A phenylalanine on a loop of the target, a DUF551 domain-containing protein from Dorea, lay against a cluster of heavy-chain side chains in the starting antibody Fv. All structures and binding outcomes described here were predicted by computation, and none was measured.

Target sequence: MDKTYAPIENKSQEKIKVESIDIVVTGPKEKPYYAIKYRKVGSNDDCIGYGSYTLEYVLEWKEQCFELIEQENNDFGKWIPCSERLPKDRQIVVADIECGIEDRMCIFAYFKIVDHMEHWINANTGFPVLANVVQWTPLPELYREEQ

Starting design: VH: EVKLHQSGAELVNPGASVKISCKAPGYSFDDILMEWVKQRPGHGLEWIGEINTELGRTNYNEKFKDKATFTADTSSNTAYMQLSSLTSDDSAVYYCAKFLLSYWGQGTTVTVSS VL: DIELTQSPSSMYASLGERVTITCKASQDYSYRINWFQQKPGKSPKTLIYHTNKLMDGVPSRFSGSGSGQDYSLIISSLEFEDMGIYYCLQLREYPYTFGGGTKLELK

A model of the two together, with the target as the first chain:
Amino acid sequence: MDKTYAPIENKSQEKIKVESIDIVVTGPKEKPYYAIKYRKVGSNDDCIGYGSYTLEYVLEWKEQCFELIEQENNDFGKWIPCSERLPKDRQIVVADIECGIEDRMCIFAYFKIVDHMEHWINANTGFPVLANVVQWTPLPELYREEQ
Amino acid sequence: EVKLHQSGAELVNPGASVKISCKAPGYSFDDILMEWVKQRPGHGLEWIGEINTELGRTNYNEKFKDKATFTADTSSNTAYMQLSSLTSDDSAVYYCAKFLLSYWGQGTTVTVSS
Amino acid sequence: DIELTQSPSSMYASLGERVTITCKASQDYSYRINWFQQKPGKSPKTLIYHTNKLMDGVPSRFSGSGSGQDYSLIISSLEFEDMGIYYCLQLREYPYTFGGGTKLELK
Repeated sequence: MDKTYAPIENKSQEKIKVESIDIVVTGPKEKPYYAIKYRKVGSNDDCIGYGSYTLEYVLEWKEQCFELIEQENNDFGKWIPCSERLPKDRQIVVADIECGIEDRMCIFAYFKIVDHMEHWINANTGFPVLANVVQWTPLPELYREEQ
Repeated sequence: EVKLHQSGAELVNPGASVKISCKAPGYSFDDILMEWVKQRPGHGLEWIGEINTELGRTNYNEKFKDKATFTADTSSNTAYMQLSSLTSDDSAVYYCAKFLLSYWGQGTTVTVSS
Repeated sequence: DIELTQSPSSMYASLGERVTITCKASQDYSYRINWFQQKPGKSPKTLIYHTNKLMDGVPSRFSGSGSGQDYSLIISSLEFEDMGIYYCLQLREYPYTFGGGTKLELK
């Protein structure tokens, strides 16, 4: 009768304000589990929130329940292993890909889920990244003048 | 699950062209990649190429770049492959397949008469 | 082009037997390998993607493994419905290429 991933019906209109929020991947590589890891504004501790084997459900929950309060600029220049954390939805990043033994290169890419399958997409070509994506780093925020 | 529906069998003359359609379900347009594959008895399977249906960008196997042309109509969620200058070597079953060959169409048999 | 060599090209096996089909790549890359089954007169059905991940609805008796140049499809306990031709496919380097196939028949 009930859905296995019911919407956030018991939340009024308030989202949880956080200073950081990420989707983390745990479990074996062949059966990854996706969970929301966040830190509330003013907290020193990270929390683990909603998780699922289906990333799309986790993304929906994240969008509906959390508001990121931008304070630190980013992890620019810091490599983040894909096993530790994935980029935000539609975030273009520099991806470090494994072309072969001792053969690595960097490309612009973003991460998405298609029909419950994980994919990295080459941001320049629009085609799937065929090599293994090992780690990624965010791009710096672009400066924009107020209009 | 995912149902790709291809157009029906074609019997065509040498030198002619044929256009095969492949219709995807109307949901999930983030699933924008269509692959094309040729199968002949005794010759195995050959990847012809792929199209990003949103951007219209194509990647062709070099072997087929002068034989196959991909197009797509995003309003109908239909991809097309046109085969030109047909010869008996083009007689085969042609498949469309979704994103990285995860789900396959039922196939379209093309027979080039002699 | 990357050449995939499947072994064996054909085999007979008994119900309940563990079956292993191998796929060897011509170059030492970090491959993304799919495995699919094709029965006579039917379109292919993908069983394994990303080397070791099962497609939805595929029985758990199927598994995939491998790295470097050497990849395997394993059927832990053969069922009658598993007869057909099995192909590997590399999705690492253009053009995508297929193995020559392994025909699996009941002994």

Numbering is sequential along each chain. Binder residues are marked heavy or light, and unmarked residues, such as that phenylalanine, F127, belong to the target. Each trial was built on and compared with the template, the best design up to that point.

## Trial 1: heavy D30E

Heavy D30E lengthened a CDR-H1 aspartate whose backbone hydrogen-bonded to K112. The variant's predicted grip on the target was about as tight as before, and the template was retained. Heavy E30 bonded to both R90 and K112 through its backbone, which probably made side-chain length unimportant.

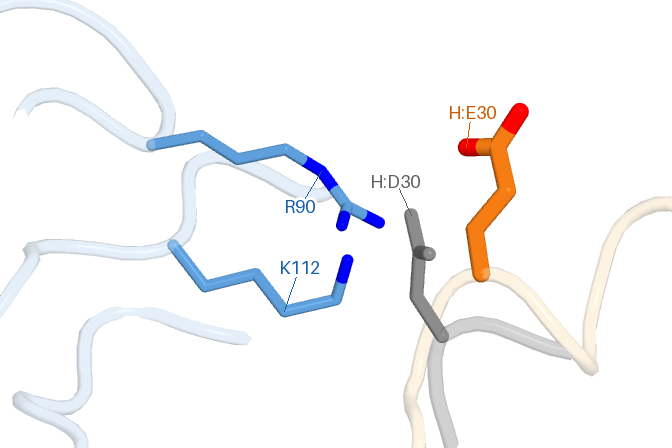
Heavy D30E beside R90 and K112, with the old side chain gray, the new one orange and target residues blue. Each close-up shows one of several predicted models, with close polar atoms joined by dashes; the description keeps to bonds found in a majority of the models.

## Trial 2: heavy T58L

Heavy T58L replaced a CDR-H2 threonine that only grazed F127. The edit rendered the modelled binder less sticky toward the target and was dropped. The leucine could not be placed reliably, so the contacts offered no explanation.

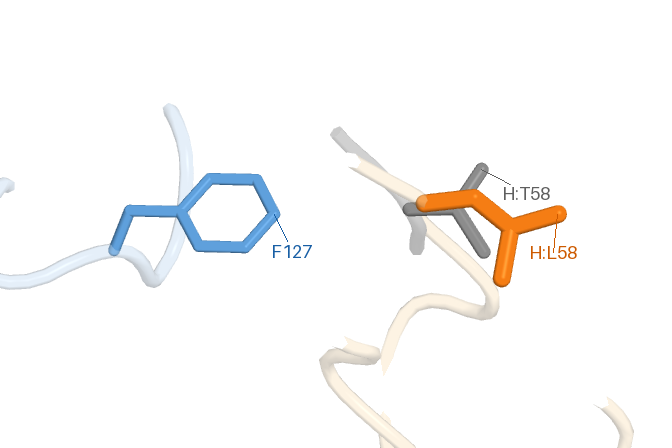
Heavy T58L shown with target F127.

## Trial 3: heavy F99N and light Y96L

Heavy F99N removed a CDR-H3 ring lying against V114, H119 and P128, while light Y96L replaced a CDR-L3 tyrosine resting on L130. The predicted binding outcome was a gain, and both edits entered the template. Heavy N99 hydrogen-bonded to D115, and light L96 still touched L130. Elsewhere, heavy D31 traded contact with V114 for a salt bridge to K112, and light R32 bonded to the L130 backbone. The new polar contacts may have helped, but neither edit could be credited alone.

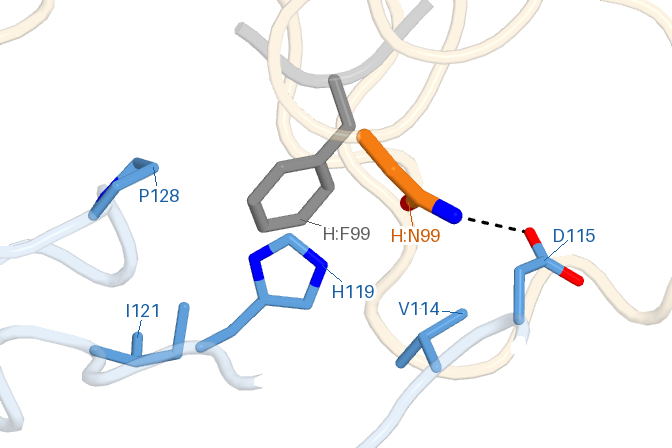
Heavy F99N among target V114, D115, H119, I121 and P128.

## Trial 4: heavy R57L and N99F

Heavy R57L replaced a CDR-H2 arginine that touched F127 and hydrogen-bonded to the backbone of N124 and T125, and heavy N99F removed the amide bonded to D115. Following these edits, the binder was predicted to bind more weakly, and neither was kept. Heavy L57 still met F127, and heavy F99 lay against H119 and P128. Neither side chain can donate a hydrogen bond, a plausible cause of the decline, though their shares were unresolved.

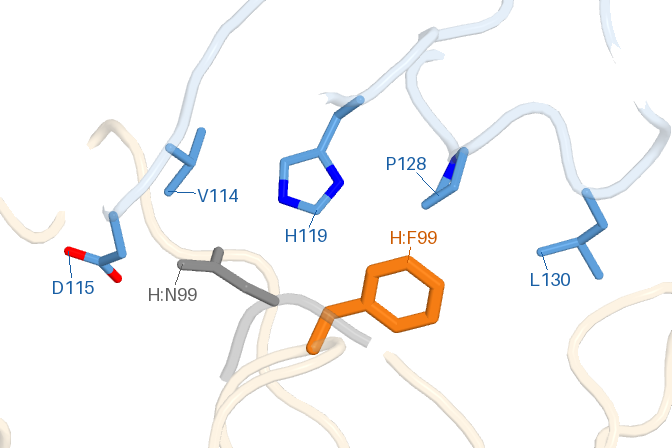
Heavy N99F with target V114, D115, H119, P128 and L130.

## Trial 5: heavy I32P and N99F

Heavy I32P changed a CDR-H1 residue with no lasting target contact, and heavy N99F again removed a partner of D115. The variant's computed grip was neither clearly tighter nor looser, so the template stood. Heavy P32 brushed K112, and heavy F99 rested on V114 and M117. D115 lost its salt bridge with heavy K98 but gained a hydrogen bond from heavy Y103, so the changes may have offset one another.

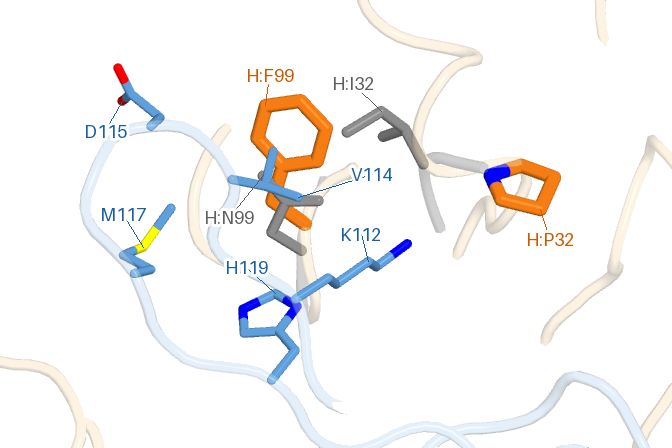
Heavy N99F and I32P with target K112, V114, D115, M117 and H119.

## Trial 6: heavy D31N and N99K

Heavy D31N neutralized a CDR-H1 aspartate salt-bridged to R90 and K112, and heavy N99K put a positive charge in place of the amide bonded to D115. The pair rendered the modelled binder far less sticky and was discarded. Neither new residue had a dependable position. Lost charge pairing or a poorly accommodated lysine could have contributed, but no contacts confirmed either.

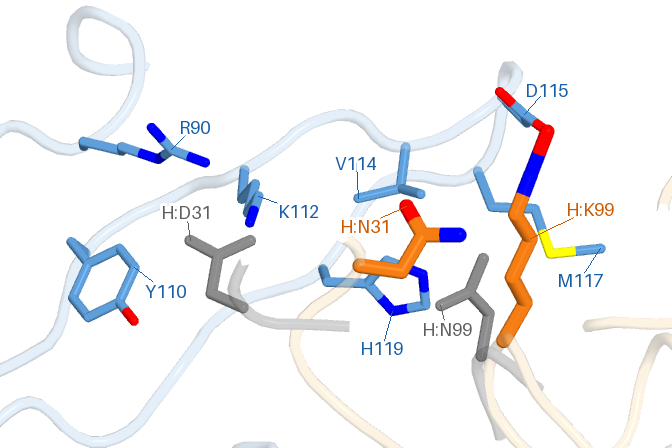
Heavy N99K and D31N with target residues including R90, K112, D115 and H119.

## Trial 7: light R32Y

Light R32Y replaced a CDR-L1 arginine that leaned on L130 and hydrogen-bonded to the backbone of V129 and L130. Against the template, the predicted binding outcome was a loss, and the arginine stayed. The tyrosine touched and bonded to N132 instead, while light R92 lost its bond to the E98 backbone. A rigid ring was probably less able than a flexible arginine to reach the backbone around V129.

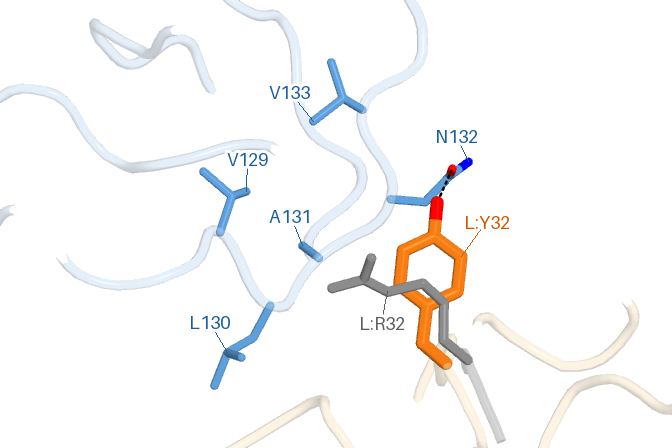
Light R32Y beside the target stretch from V129 to V133.

## Trial 8: heavy D31E and light R32V

Heavy D31E lengthened the acid paired with R90 and K112, and light R32V shortened the side chain holding V129 and L130. Following these edits, binding was expected to be weaker, and both were set aside. Heavy E31 only skimmed R90, K112 and V114, and light V32 made no consistent contact. Keeping the negative charge did not preserve the salt bridges, although either edit could have caused the loss.

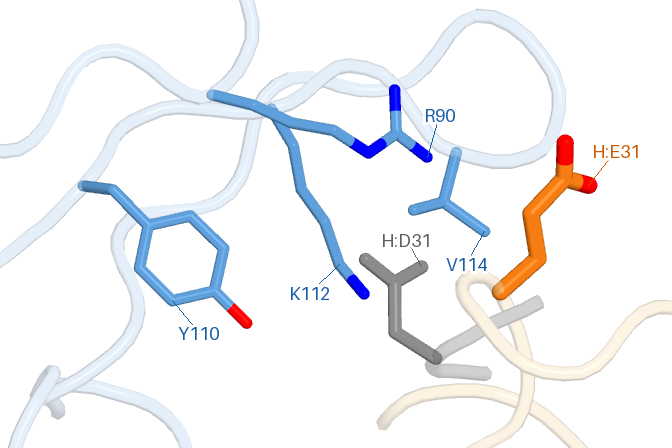
Heavy D31E with target R90, Y110, K112 and V114.

## Trial 9: light Y94F

Light Y94F removed the hydroxyl from a CDR-L3 tyrosine set against L130. The variant's predicted grip was looser, and the edit was not adopted. Light F94 touched both P128 and L130, but heavy L33 and heavy E50 came away from F127, and CDR-H1 contacts rearranged. The hydroxyl had no evident target partner, so it may have helped indirectly by positioning neighboring loops.

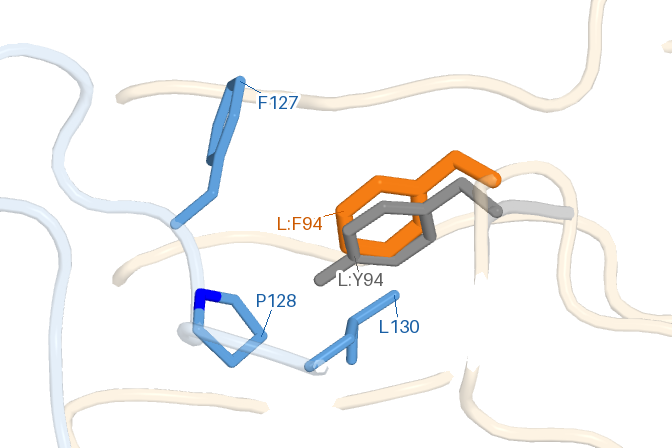
Light Y94F near target F127, P128 and L130.

## Trial 10: light Y29F

Light Y29F took the hydroxyl from a CDR-L1 tyrosine lying over G100. The edit left the modelled binder about as sticky as before, and the template was unchanged. Light F29 had no stable contact, and light R32 lost its hold on L130, suggesting that these particular contacts contributed little.

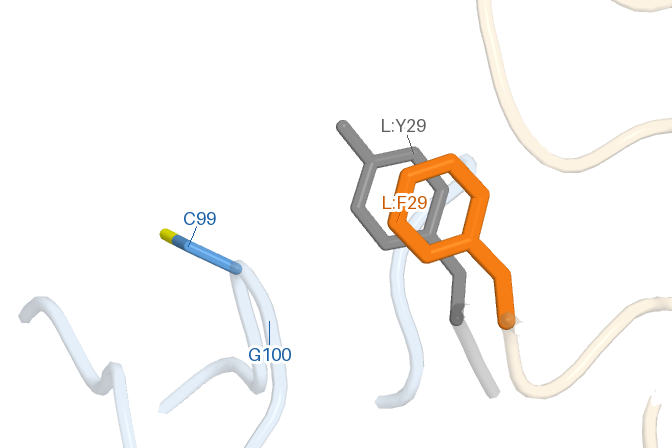
Light Y29F shown with target C99 and G100.

## Trial 11: heavy I32Y

Heavy I32Y put an aromatic ring where the CDR-H1 isoleucine had made no lasting contact. The predicted binding outcome was a large gain, and the variant became the template. Heavy Y32 nestled against V114, H119, I121 and P128 and hydrogen-bonded to H119. The tyrosine probably filled an underused, largely nonpolar patch while giving the histidine a polar partner. This apparently outweighed the loss of the salt bridge between heavy D31 and K112.

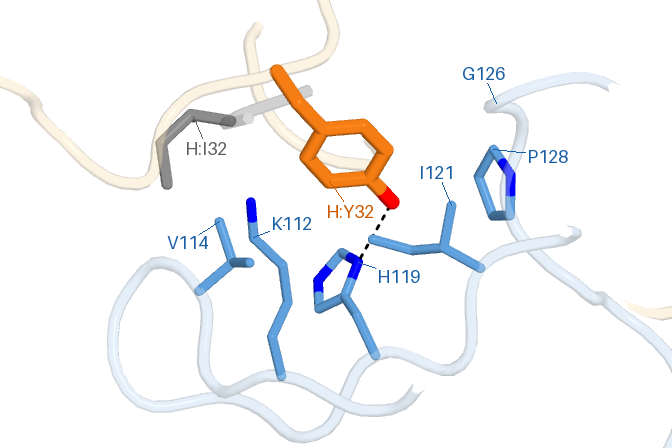
Heavy I32Y with target residues including V114, H119, I121 and P128.

## Trial 12: heavy N99T and light Y49I

Heavy N99T replaced the asparagine that now touched V114 and D115 and bonded to the latter, and light Y49I changed a framework tyrosine resting on M117. Following these edits, the binder was computed to bind more weakly, and neither was carried forward. Light I49 still met M117, but heavy T99 turned to H119, which lost contact with heavy Y32. Heavy K98 also lost its salt bridge with D115. These disruptions offered a likely cause without separating the edits.

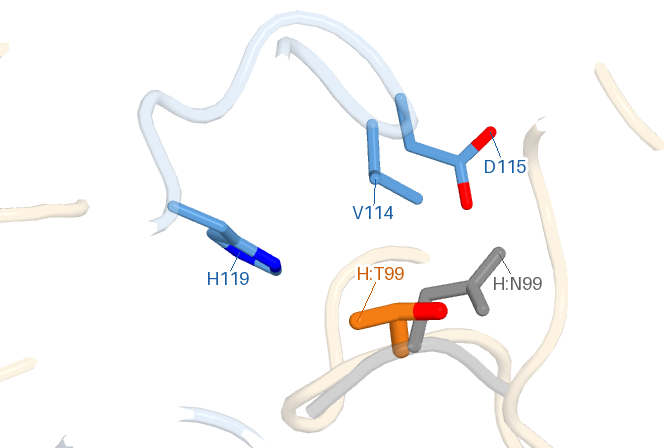
Heavy N99T beside target V114, D115 and H119.

## Trial 13: heavy N52D

Heavy N52D placed a negative charge on a CDR-H2 residue that touched F127 and hydrogen-bonded to the G126 backbone. The variant's predicted grip was far looser, and the asparagine was retained. Heavy D52 formed a salt bridge with K29 instead, while heavy L33 left F127 and heavy R57 lost its bond to N124. Aspartate cannot donate a hydrogen bond to a backbone carbonyl, which probably unsettled the hold on this loop.

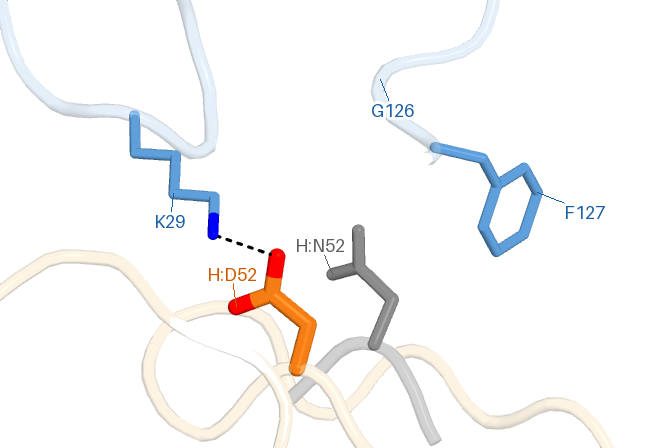
Heavy N52D with target K29, G126 and F127.

## Trial 14: heavy N99T

Heavy N99T, now alone, replaced the asparagine contacting V114 and D115. It rendered the modelled binder less sticky and was dropped. Heavy T99 again lay against H119, while heavy Y32 moved from H119 to G126 and F127, and heavy S102 lost its bond to D115. The branched threonine appeared to displace the tyrosine, and it needed no light-chain edit to produce a loss.

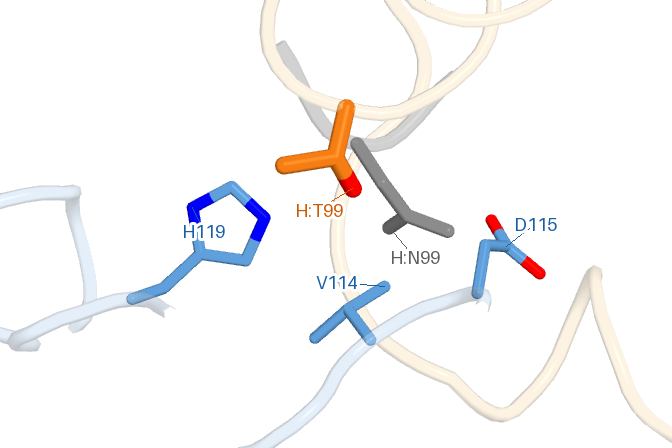
Heavy N99T shown with target V114, D115 and H119.

## Trial 15: light Y94G

Light Y94G removed the whole side chain that rested on L130. Relative to the template, the predicted binding outcome was a loss, and the tyrosine was kept. Glycine scarcely reached L130, and new contacts from light R32 to L130 and light M55 to M117 apparently did not make up for the missing phenol ring.

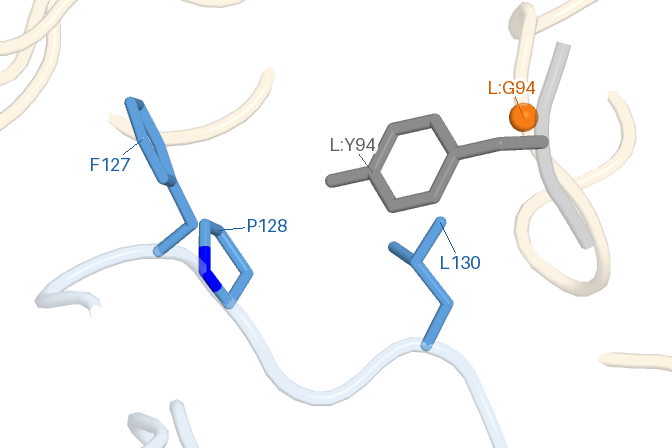
Light Y94G near target F127, P128 and L130.

## What the predictions favored

The best design came from trial 11 and carried heavy I32Y, heavy F99N and light Y96L. Its predicted binding was far better than that of the starting design, and its interface was modelled with moderate confidence.

Final design: VH: EVKLHQSGAELVNPGASVKISCKAPGYSFDDYLMEWVKQRPGHGLEWIGEINTELGRTNYNEKFKDKATFTADTSSNTAYMQLSSLTSDDSAVYYCAKNLLSYWGQGTTVTVSS VL: DIELTQSPSSMYASLGERVTITCKASQDYSYRINWFQQKPGKSPKTLIYHTNKLMDGVPSRFSGSGSGQDYSLIISSLEFEDMGIYYCLQLREYPLTFGGGTKLELK

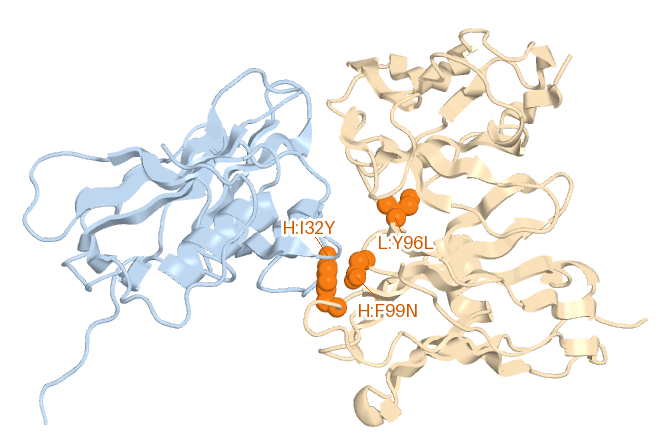
The whole final complex, with the target pale blue, the binder pale orange and side chains that differ from the start as orange spheres.

The predictions most clearly favored tyrosine at heavy 32, covering V114, I121 and P128 and bonding to H119. They also favored hydrogen-bond donors facing the backbone of the F127 loop: heavy N52 at G126, light R32 at V129 and, less certainly, heavy R57 at N124 and T125. Heavy L33, heavy L100 and light Y94 covered that loop's nonpolar side chains, with tyrosine preferred at light 94 over both phenylalanine and glycine. At heavy 99, asparagine joined heavy K98 and heavy S102 around D115 and outperformed threonine, although phenylalanine was tolerated alongside heavy P32.

Conservative edits at heavy 30 and light 29 made little difference. The predictions argued against an acid at heavy 52, leucine at heavy 58, threonine at heavy 99 and tyrosine at light 32, and more generally against giving up a hold on the F127 loop for new contacts elsewhere.